The target is a transcription repressor from a monocot (Liliopsida), possibly just one domain of it: MEEAKPETGIEESITMSISSEDPYQDFRASMEEMVVAHELREWHSLQELLHCYLRLNERKNHKVIMLAFVDLLMQLMEMEKEV

The starting binder is a 125-residue nanobody, numbered sequentially along its chain: QVQLVESGGGSVQAGGSLRLSCAASGKTSGIGLFGWFRQAPGKEREGVAALLLSNGFEYYADSVKGRFTVSLDNAKNTVYLQMNSLKPEDTALYYCAAISSAPGARKPGSPKTYWGQGTQVTVSA

In silico complex, binder last:
Amino acid sequence: MEEAKPETGIEESITMSISSEDPYQDFRASMEEMVVAHELREWHSLQELLHCYLRLNERKNHKVIMLAFVDLLMQLMEMEKEV
Amino acid sequence: QVQLVESGGGSVQAGGSLRLSCAASGKTSGIGLFGWFRQAPGKEREGVAALLLSNGFEYYADSVKGRFTVSLDNAKNTVYLQMNSLKPEDTALYYCAAISSAPGARKPGSPKTYWGQGTQVTVSA
Repeated sequence: MEEAKPETGIEESITMSISSEDPYQDFRASMEEMVVAHELREWHSLQELLHCYLRLNERKNHKVIMLAFVDLLMQLMEMEKEV
Repeated sequence: QVQLVESGGGSVQAGGSLRLSCAASGKTSGIGLFGWFRQAPGKEREGVAALLLSNGFEYYADSVKGRFTVSLDNAKNTVYLQMNSLKPEDTALYYCAAISSAPGARKPGSPKTYWGQGTQVTVSA
């Protein structure tokens, strides 16, 4: 059980569990939580978020991380135009 | 601060090709991502393709993967969408958009996305 860290830190939030069955969904949900929790709206902050995910996760997951990140950006862009 | 102008739309029969252009002007050095979106009548707007400028990563929606290609001409600050094997369901108004870190973009709620006015693509059966 994951009782060693009762409160999730940023590194735990962005590191995929080795037993993940849907890596895209895990990364996508984690990124959305980080964007909301830290109010990330500026390009520089979003770039730093991506860099953290790439640095803290294995290279075999980097393509799916990139996909989740850009998919999230496209969604955020759509929300701005709608308003 | 950034202006985007699309061109290259038009009418084509199914199976045909078109190349859309999106010329960026103004404070373009801060652009981090170009995106292409489309909106068909009666449908919600959807993302189609994007190019992440820092590393060249190309994104495509499943519905267009293998048929559309995004690219950039840095010298002209112009992003392209090459659309091949067009289908009637590709008929839509296509928009170019960009995320920029231009001066002032650090403020909460500041505009991070710039949009063109769109170019119509019509694909006949």

The site is a mostly hydrophobic helical surface that includes target Trp43, Met66, Leu67, Val70, Leu73, Met74 and Met77, bordered by charged residues such as Arg41, Glu42, Asp71, Glu78 and Glu80. All structures and outcomes here come from computational prediction, not from measurement. Each variant is compared with the parent, the best design up to that point.

Gly35, in the binder's CDR1, only grazes target Met74. Is Gly35Leu predicted to improve binding?

No, it is a regression. The leucine packs on target Met74 and Met77, but binder Ala50 loses Met74, and binder Leu33 trades target Val70 and Met77 for Trp43. The added bulk probably displaces its neighbors.

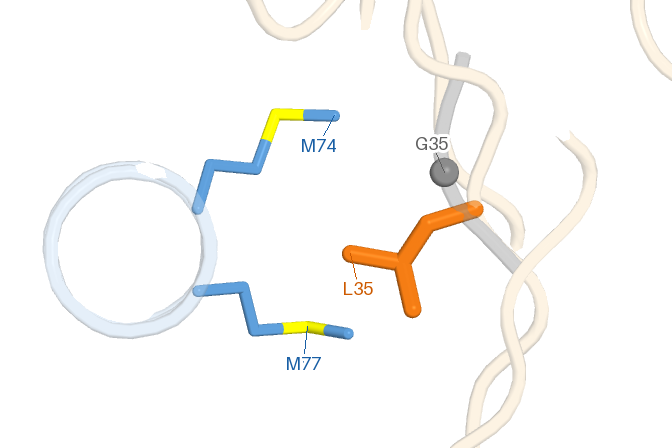
Gly35Leu beside target Met74 and Met77, with the old side chain gray, the new one orange and target residues blue. Each close-up shows one of several predicted models, with close polar atoms joined by dashes; the text goes by what most predictions agree on, which may be fewer bonds.

Binder Phe57 (CDR2) packs on target Met66, Leu67 and Val70. In CDR3, Ile99 packs on target Trp43, Leu73 and Met77, and Lys107 makes a backbone hydrogen bond to target Glu42. Is Phe57Trp + Ile99Leu + Lys107Arg a predicted gain, loss or wash?

A large loss. The variant cannot be placed reliably on the target, so there are no contacts to single out a cause.

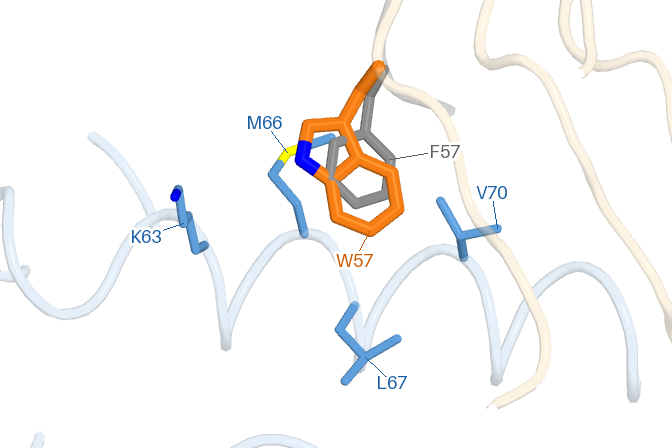
Phe57Trp with target Lys63, Met66, Leu67 and Val70.

Binder Leu33 (CDR1) rests on target Val70, Leu73 and Met77, and Leu52 (CDR2) on target Trp43. Would swapping the parent for Leu33Thr + Leu52Phe improve modelled binding?

No, it is a major setback, and the binding mode becomes uncertain. Threonine is shorter and more polar than leucine and may suit this greasy patch poorly, though the phenylalanine could also be responsible.

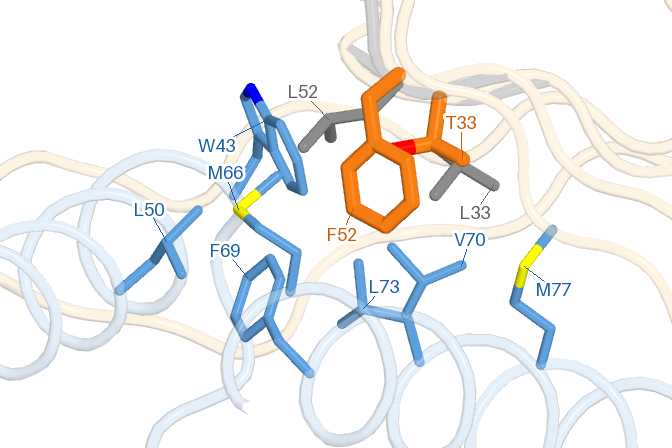
Leu33Thr + Leu52Phe overlaid on the parent's pose, near target Trp43, Val70, Leu73 and Met77.

Ser101, in the binder's CDR3, lies against target Trp43. Is Ser101Val expected to bind more strongly, more weakly or the same?

More weakly. Valine keeps that contact and binder Pro111 picks up target Glu42, but binder Ile99 loses Trp43. A larger side chain here may disturb the packing around the tryptophan.

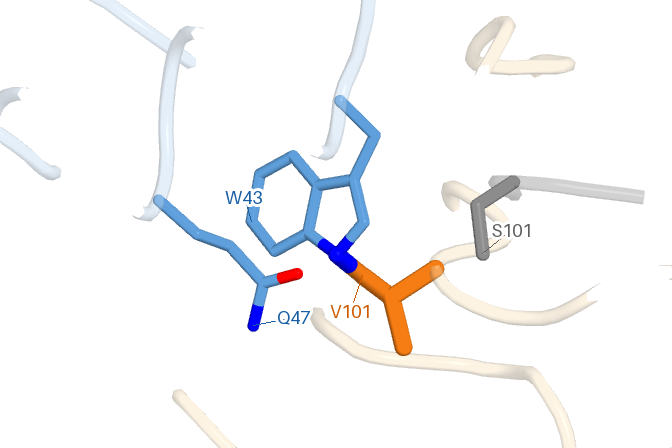
Ser101Val with target Trp43 and Gln47.

Binder Gly32 (CDR1) hardly reaches target Trp43, and Ser110 (CDR3) only brushes target Glu80. Is Gly32Val + Ser110Glu positive, negative or null for predicted affinity?

Positive, most likely, and it becomes the parent. Val32 packs on Trp43, while Glu110 sits at the edge of contact with target Arg41. Hydrophobic cover or charge attraction could explain the gain, which comes even though binder Leu33, Leu52 and Tyr59 lose packing on target Val70, Trp43 and Leu67, respectively.

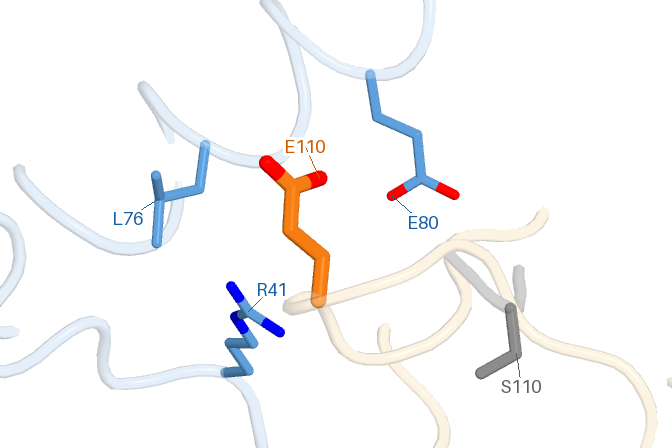
Ser110Glu near target Arg41, Leu76 and Glu80, with the old binder overlaid on the new pose.

Binder Leu52 now only skims target Trp43, Met66 and Leu73, Ser101 still lies on Trp43, and Lys107 has no lasting contact. Does Leu52Phe + Ser101Trp + Lys107Arg represent a predicted improvement?

No, a regression. Phe52 packs widely, on target Trp43, Leu50, Met66, Phe69, Val70 and Leu73. Trp101 stays on Trp43, and Arg107 finds no stable partner. The contacts do not explain the decline, although enlarging position 101 was also unfavorable with valine.

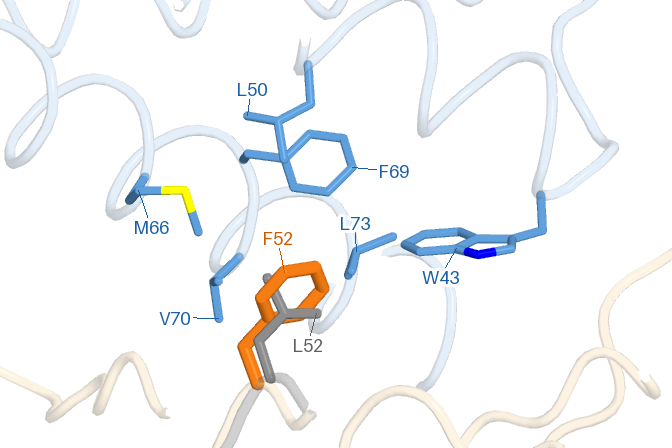
Leu52Phe among target Trp43, Leu50, Met66, Phe69, Val70 and Leu73.

In this parent, binder Leu33 packs on target Leu73 and Met77. Does Leu33Met compute as a gain, a loss or a wash?

A large loss. Methionine keeps Leu73 but exchanges Met77 for target Met74. Both side chains are hydrophobic, so leucine's branched shape probably matters.

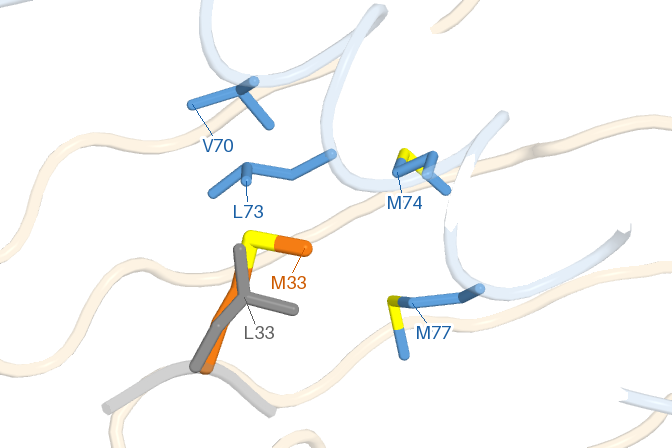
Leu33Met with target Val70, Leu73, Met74 and Met77.

Binder Phe57 covers target Met66, Leu67 and Val70, while Ala97 and Ala98 (CDR3) scarcely meet target Met77. Would replacing the parent with Phe57Met + Ala97Ile + Ala98Val improve predicted binding?

No, it is a severe setback, with no dependable model of the complex. Branched side chains may crowd the base of CDR3, but their effect cannot be separated from the methionine's.

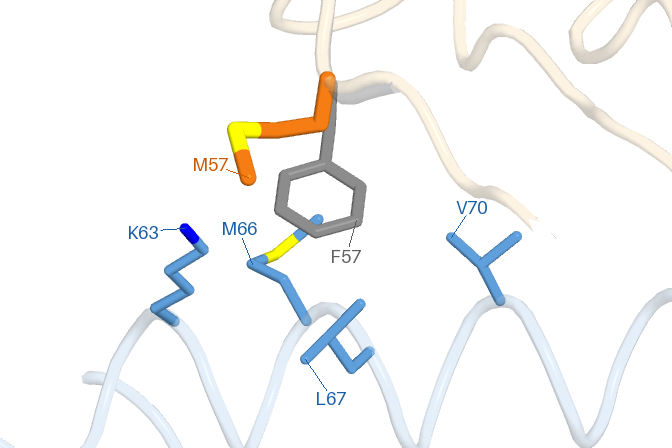
Phe57Met overlaid on the parent's pose, beside target Lys63, Met66, Leu67 and Val70.

Binder Asn55 (CDR2) grazes target Met66. In CDR3, Gly109 grazes target Glu42 and Pro111 packs on target Trp43. Is Asn55Ser + Gly109Asn + Pro111Ile predicted to be a stronger binder, a weaker one or unchanged?

A stronger binder, and all three substitutions carry forward. Ser55 remains marginal, Asn109 packs on Glu42, and Ile111 packs on Trp43 and target Leu46 while forming a backbone-to-backbone hydrogen bond with target Arg41. Binder Leu52 and Ile99 also gain packing on target Val70 and Leu73, respectively. Unlike proline, isoleucine has a backbone NH to donate, which may help, though no variant isolates it.

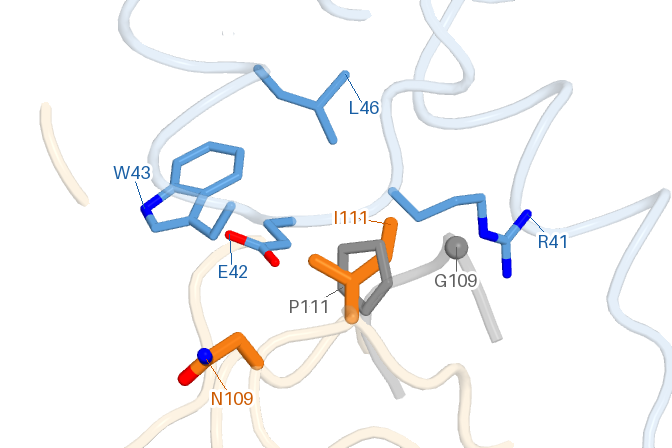
Gly109Asn and Pro111Ile with target Arg41, Glu42, Trp43 and Leu46.

Ala50, in the binder's CDR2, packs on target Met74. Should Ala50Ile be rated positive, negative or null for expected affinity?

Strongly negative, most likely. No trustworthy pose emerges. Alanine already reaches the methionine, so there is probably no room for more.

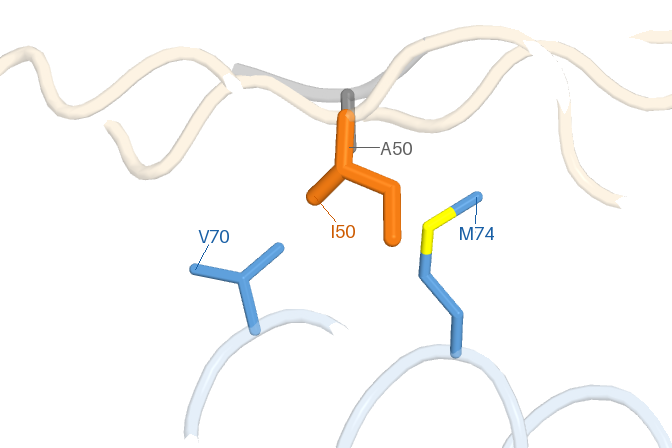
Ala50Ile overlaid on the parent's pose, next to target Val70 and Met74.

Binder Phe57 lies on target Met66, Leu67 and Val70, Glu110 packs on target Arg41, and Lys112 (CDR3) forms a salt bridge with target Glu82. Is Phe57Leu + Glu110His + Lys112Tyr predicted to improve on the parent?

No; binding comes out neither better nor worse, and the parent stays. Leu57 and His110 keep their predecessors' packing, Tyr112 loses the salt bridge, and binder Asn109 gains a backbone hydrogen bond with target Trp43. Position 57 apparently need not be aromatic, although opposing effects could be cancelling.

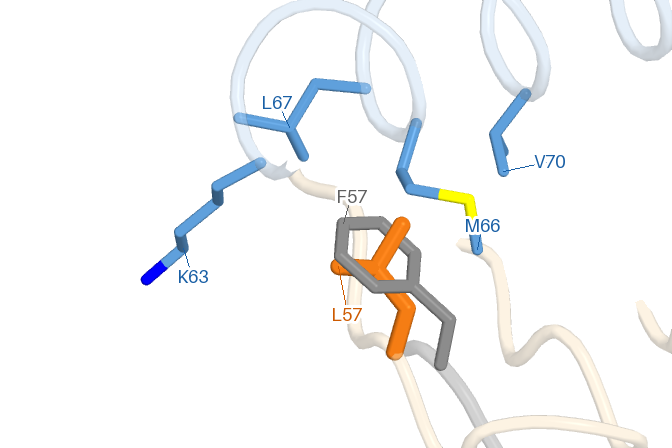
Phe57Leu with target Lys63, Met66, Leu67 and Val70.

Binder Leu33 packs on target Leu73 and Met77, and Asn109 on target Glu42. Binder Tyr59 (CDR2) packs on target Val70, Asp71 and Met74 and hydrogen-bonds to Asp71. In the prediction, is Leu33Ser + Tyr59His + Asn109Asp a gain, a loss or a wash?

A large loss. Ser33 hardly reaches its partners. His59 keeps the hydrogen bond but trades Met74 for target Leu67. Asp109 hydrogen-bonds to the backbone of target Trp43 and His44, yet brings a negative charge close to Glu42. Lost packing and repulsion may both contribute.

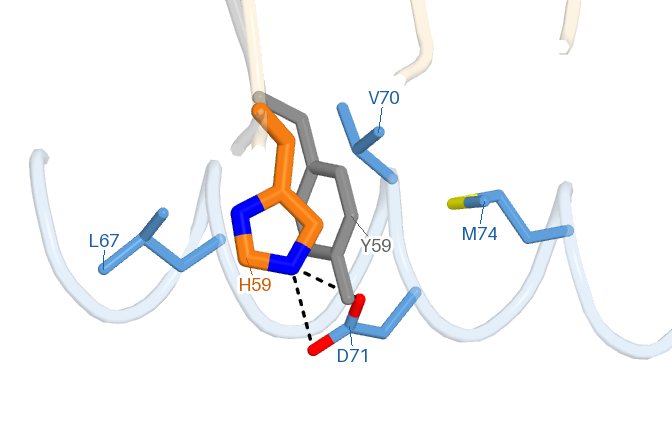
Tyr59His with target Leu67, Val70, Asp71 and Met74.

Binder Ile99 now packs on target Leu73 and Met77. Would exchanging the parent for Ile99Leu improve computed binding?

Yes, an improvement, and it is the new parent. Leucine touches the same residues, so the contacts alone do not explain the gain; branching farther from the backbone may give a better fit. This also suggests that Ile99Leu was not the cause of the earlier loss alongside Phe57Trp and Lys107Arg.

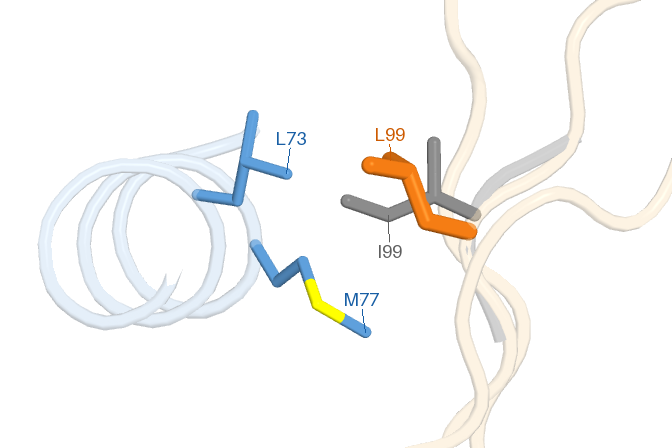
Ile99Leu with target Leu73 and Met77.

With binder Leu99 resting on target Leu73 and Met77, is Leu99Val predicted to bind more strongly, more weakly or the same?

Much more weakly. Valine keeps Met77 but loses Leu73. One carbon shorter, it seems unable to span both.

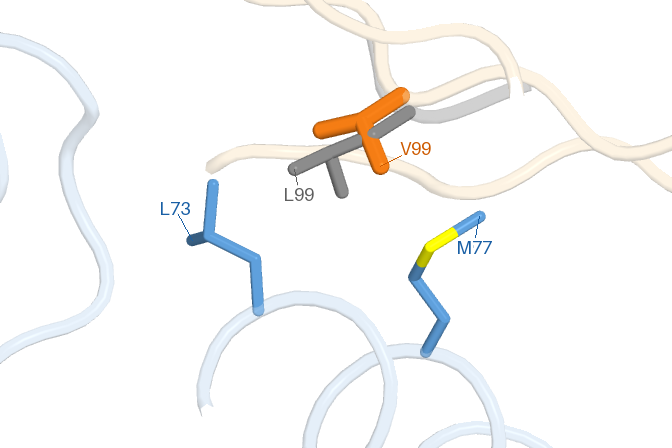
Leu99Val with target Leu73 and Met77.

Binder Leu52 now packs on target Trp43 and Val70. Is Leu52Arg positive, negative or null for modelled affinity?

Strongly negative, most likely, and the binder's placement becomes unreliable. Burying a long, charged side chain among hydrophobic residues is probably costly.

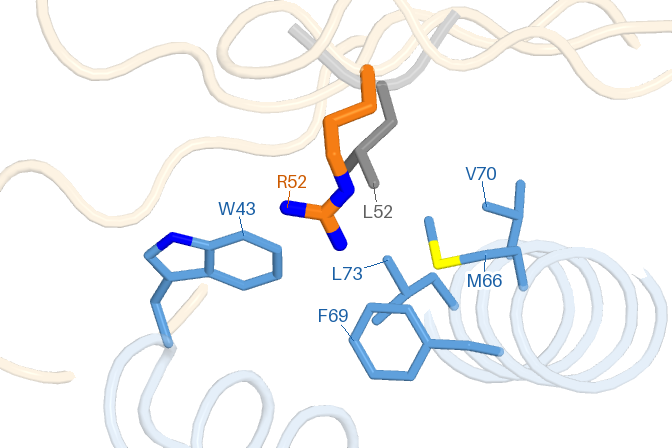
Leu52Arg overlaid on the parent's pose, among target Trp43, Met66, Phe69, Val70 and Leu73.

Binder Phe57 packs on target Met66, Leu67 and Val70, and Glu110 forms a salt bridge with target Arg41. Binder Thr113 (CDR3) packs on target Met77 and hydrogen-bonds to target Glu80 through both backbone and side chain. Does Phe57Tyr + Glu110Asp + Thr113Arg improve predicted binding?

No, it is a large regression. Tyr57 keeps the packing, and the shorter Asp110 touches Arg41 without a salt bridge. Arg113 stays on Met77, replaces the Glu80 hydrogen bonds with a salt bridge and hydrogen-bonds to the backbone of target Leu76. The altered polar contacts or tyrosine's hydroxyl may be responsible, though His110 was tolerated without an Arg41 salt bridge.

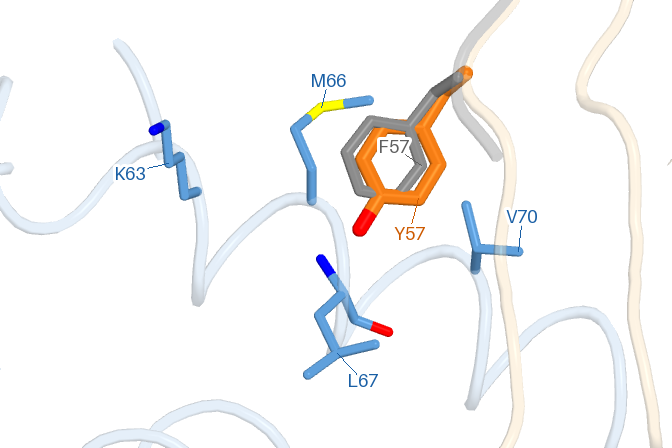
Phe57Tyr with target Lys63, Met66, Leu67 and Val70.

The best design carries Gly32Val + Asn55Ser + Ile99Leu + Gly109Asn + Ser110Glu + Pro111Ile. It has a confidently modelled interface and is predicted to bind far better than the starting nanobody: QVQLVESGGGSVQAGGSLRLSCAASGKTSGIVLFGWFRQAPGKEREGVAALLLSSGFEYYADSVKGRFTVSLDNAKNTVYLQMNSLKPEDTALYYCAALSSAPGARKPNEIKTYWGQGTQVTVSA

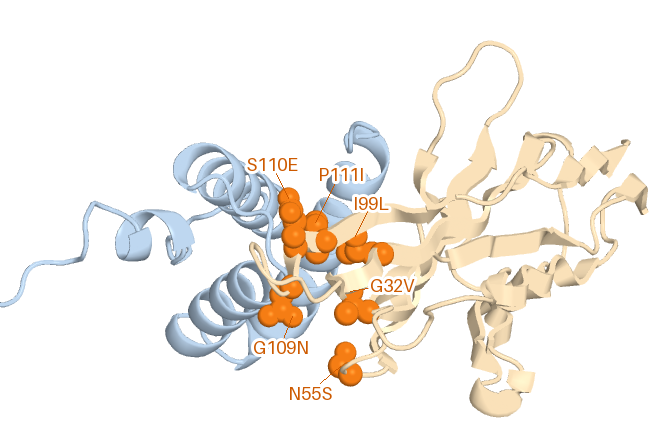
The final complex, with the target pale blue, the binder pale orange and the side chains that differ from the start as orange spheres.

The predictions favor closely fitted hydrophobic side chains on this target's helices. Leucines at binder positions 33 and 99 cover target Leu73 and Met77, Leu52 spans target Trp43 and Val70, and Phe57, or perhaps leucine, covers target Met66, Leu67 and Val70. Binder Tyr59 combines packing with a hydrogen bond to target Asp71, while framework Phe37 and Trp115 lie on target Met77 and Glu78.

Around target Trp43, the favored design has Val32 and Ile111 for packing, with backbone hydrogen bonds from binder positions 109 and 111 to target Trp43 and Arg41. At the rim, binder Glu110, Arg45 and Thr113 pair with target Arg41, Glu78 and Glu80, respectively, though their individual worth is untested.

The predictions argue against added bulk at binder positions 35, 50 and 101, replacing Leu33, shortening Leu99, putting a charge at 52 and, less certainly, placing an acid beside target Glu42. Extra contacts alone do not ensure better predicted binding here; fit appears to matter more.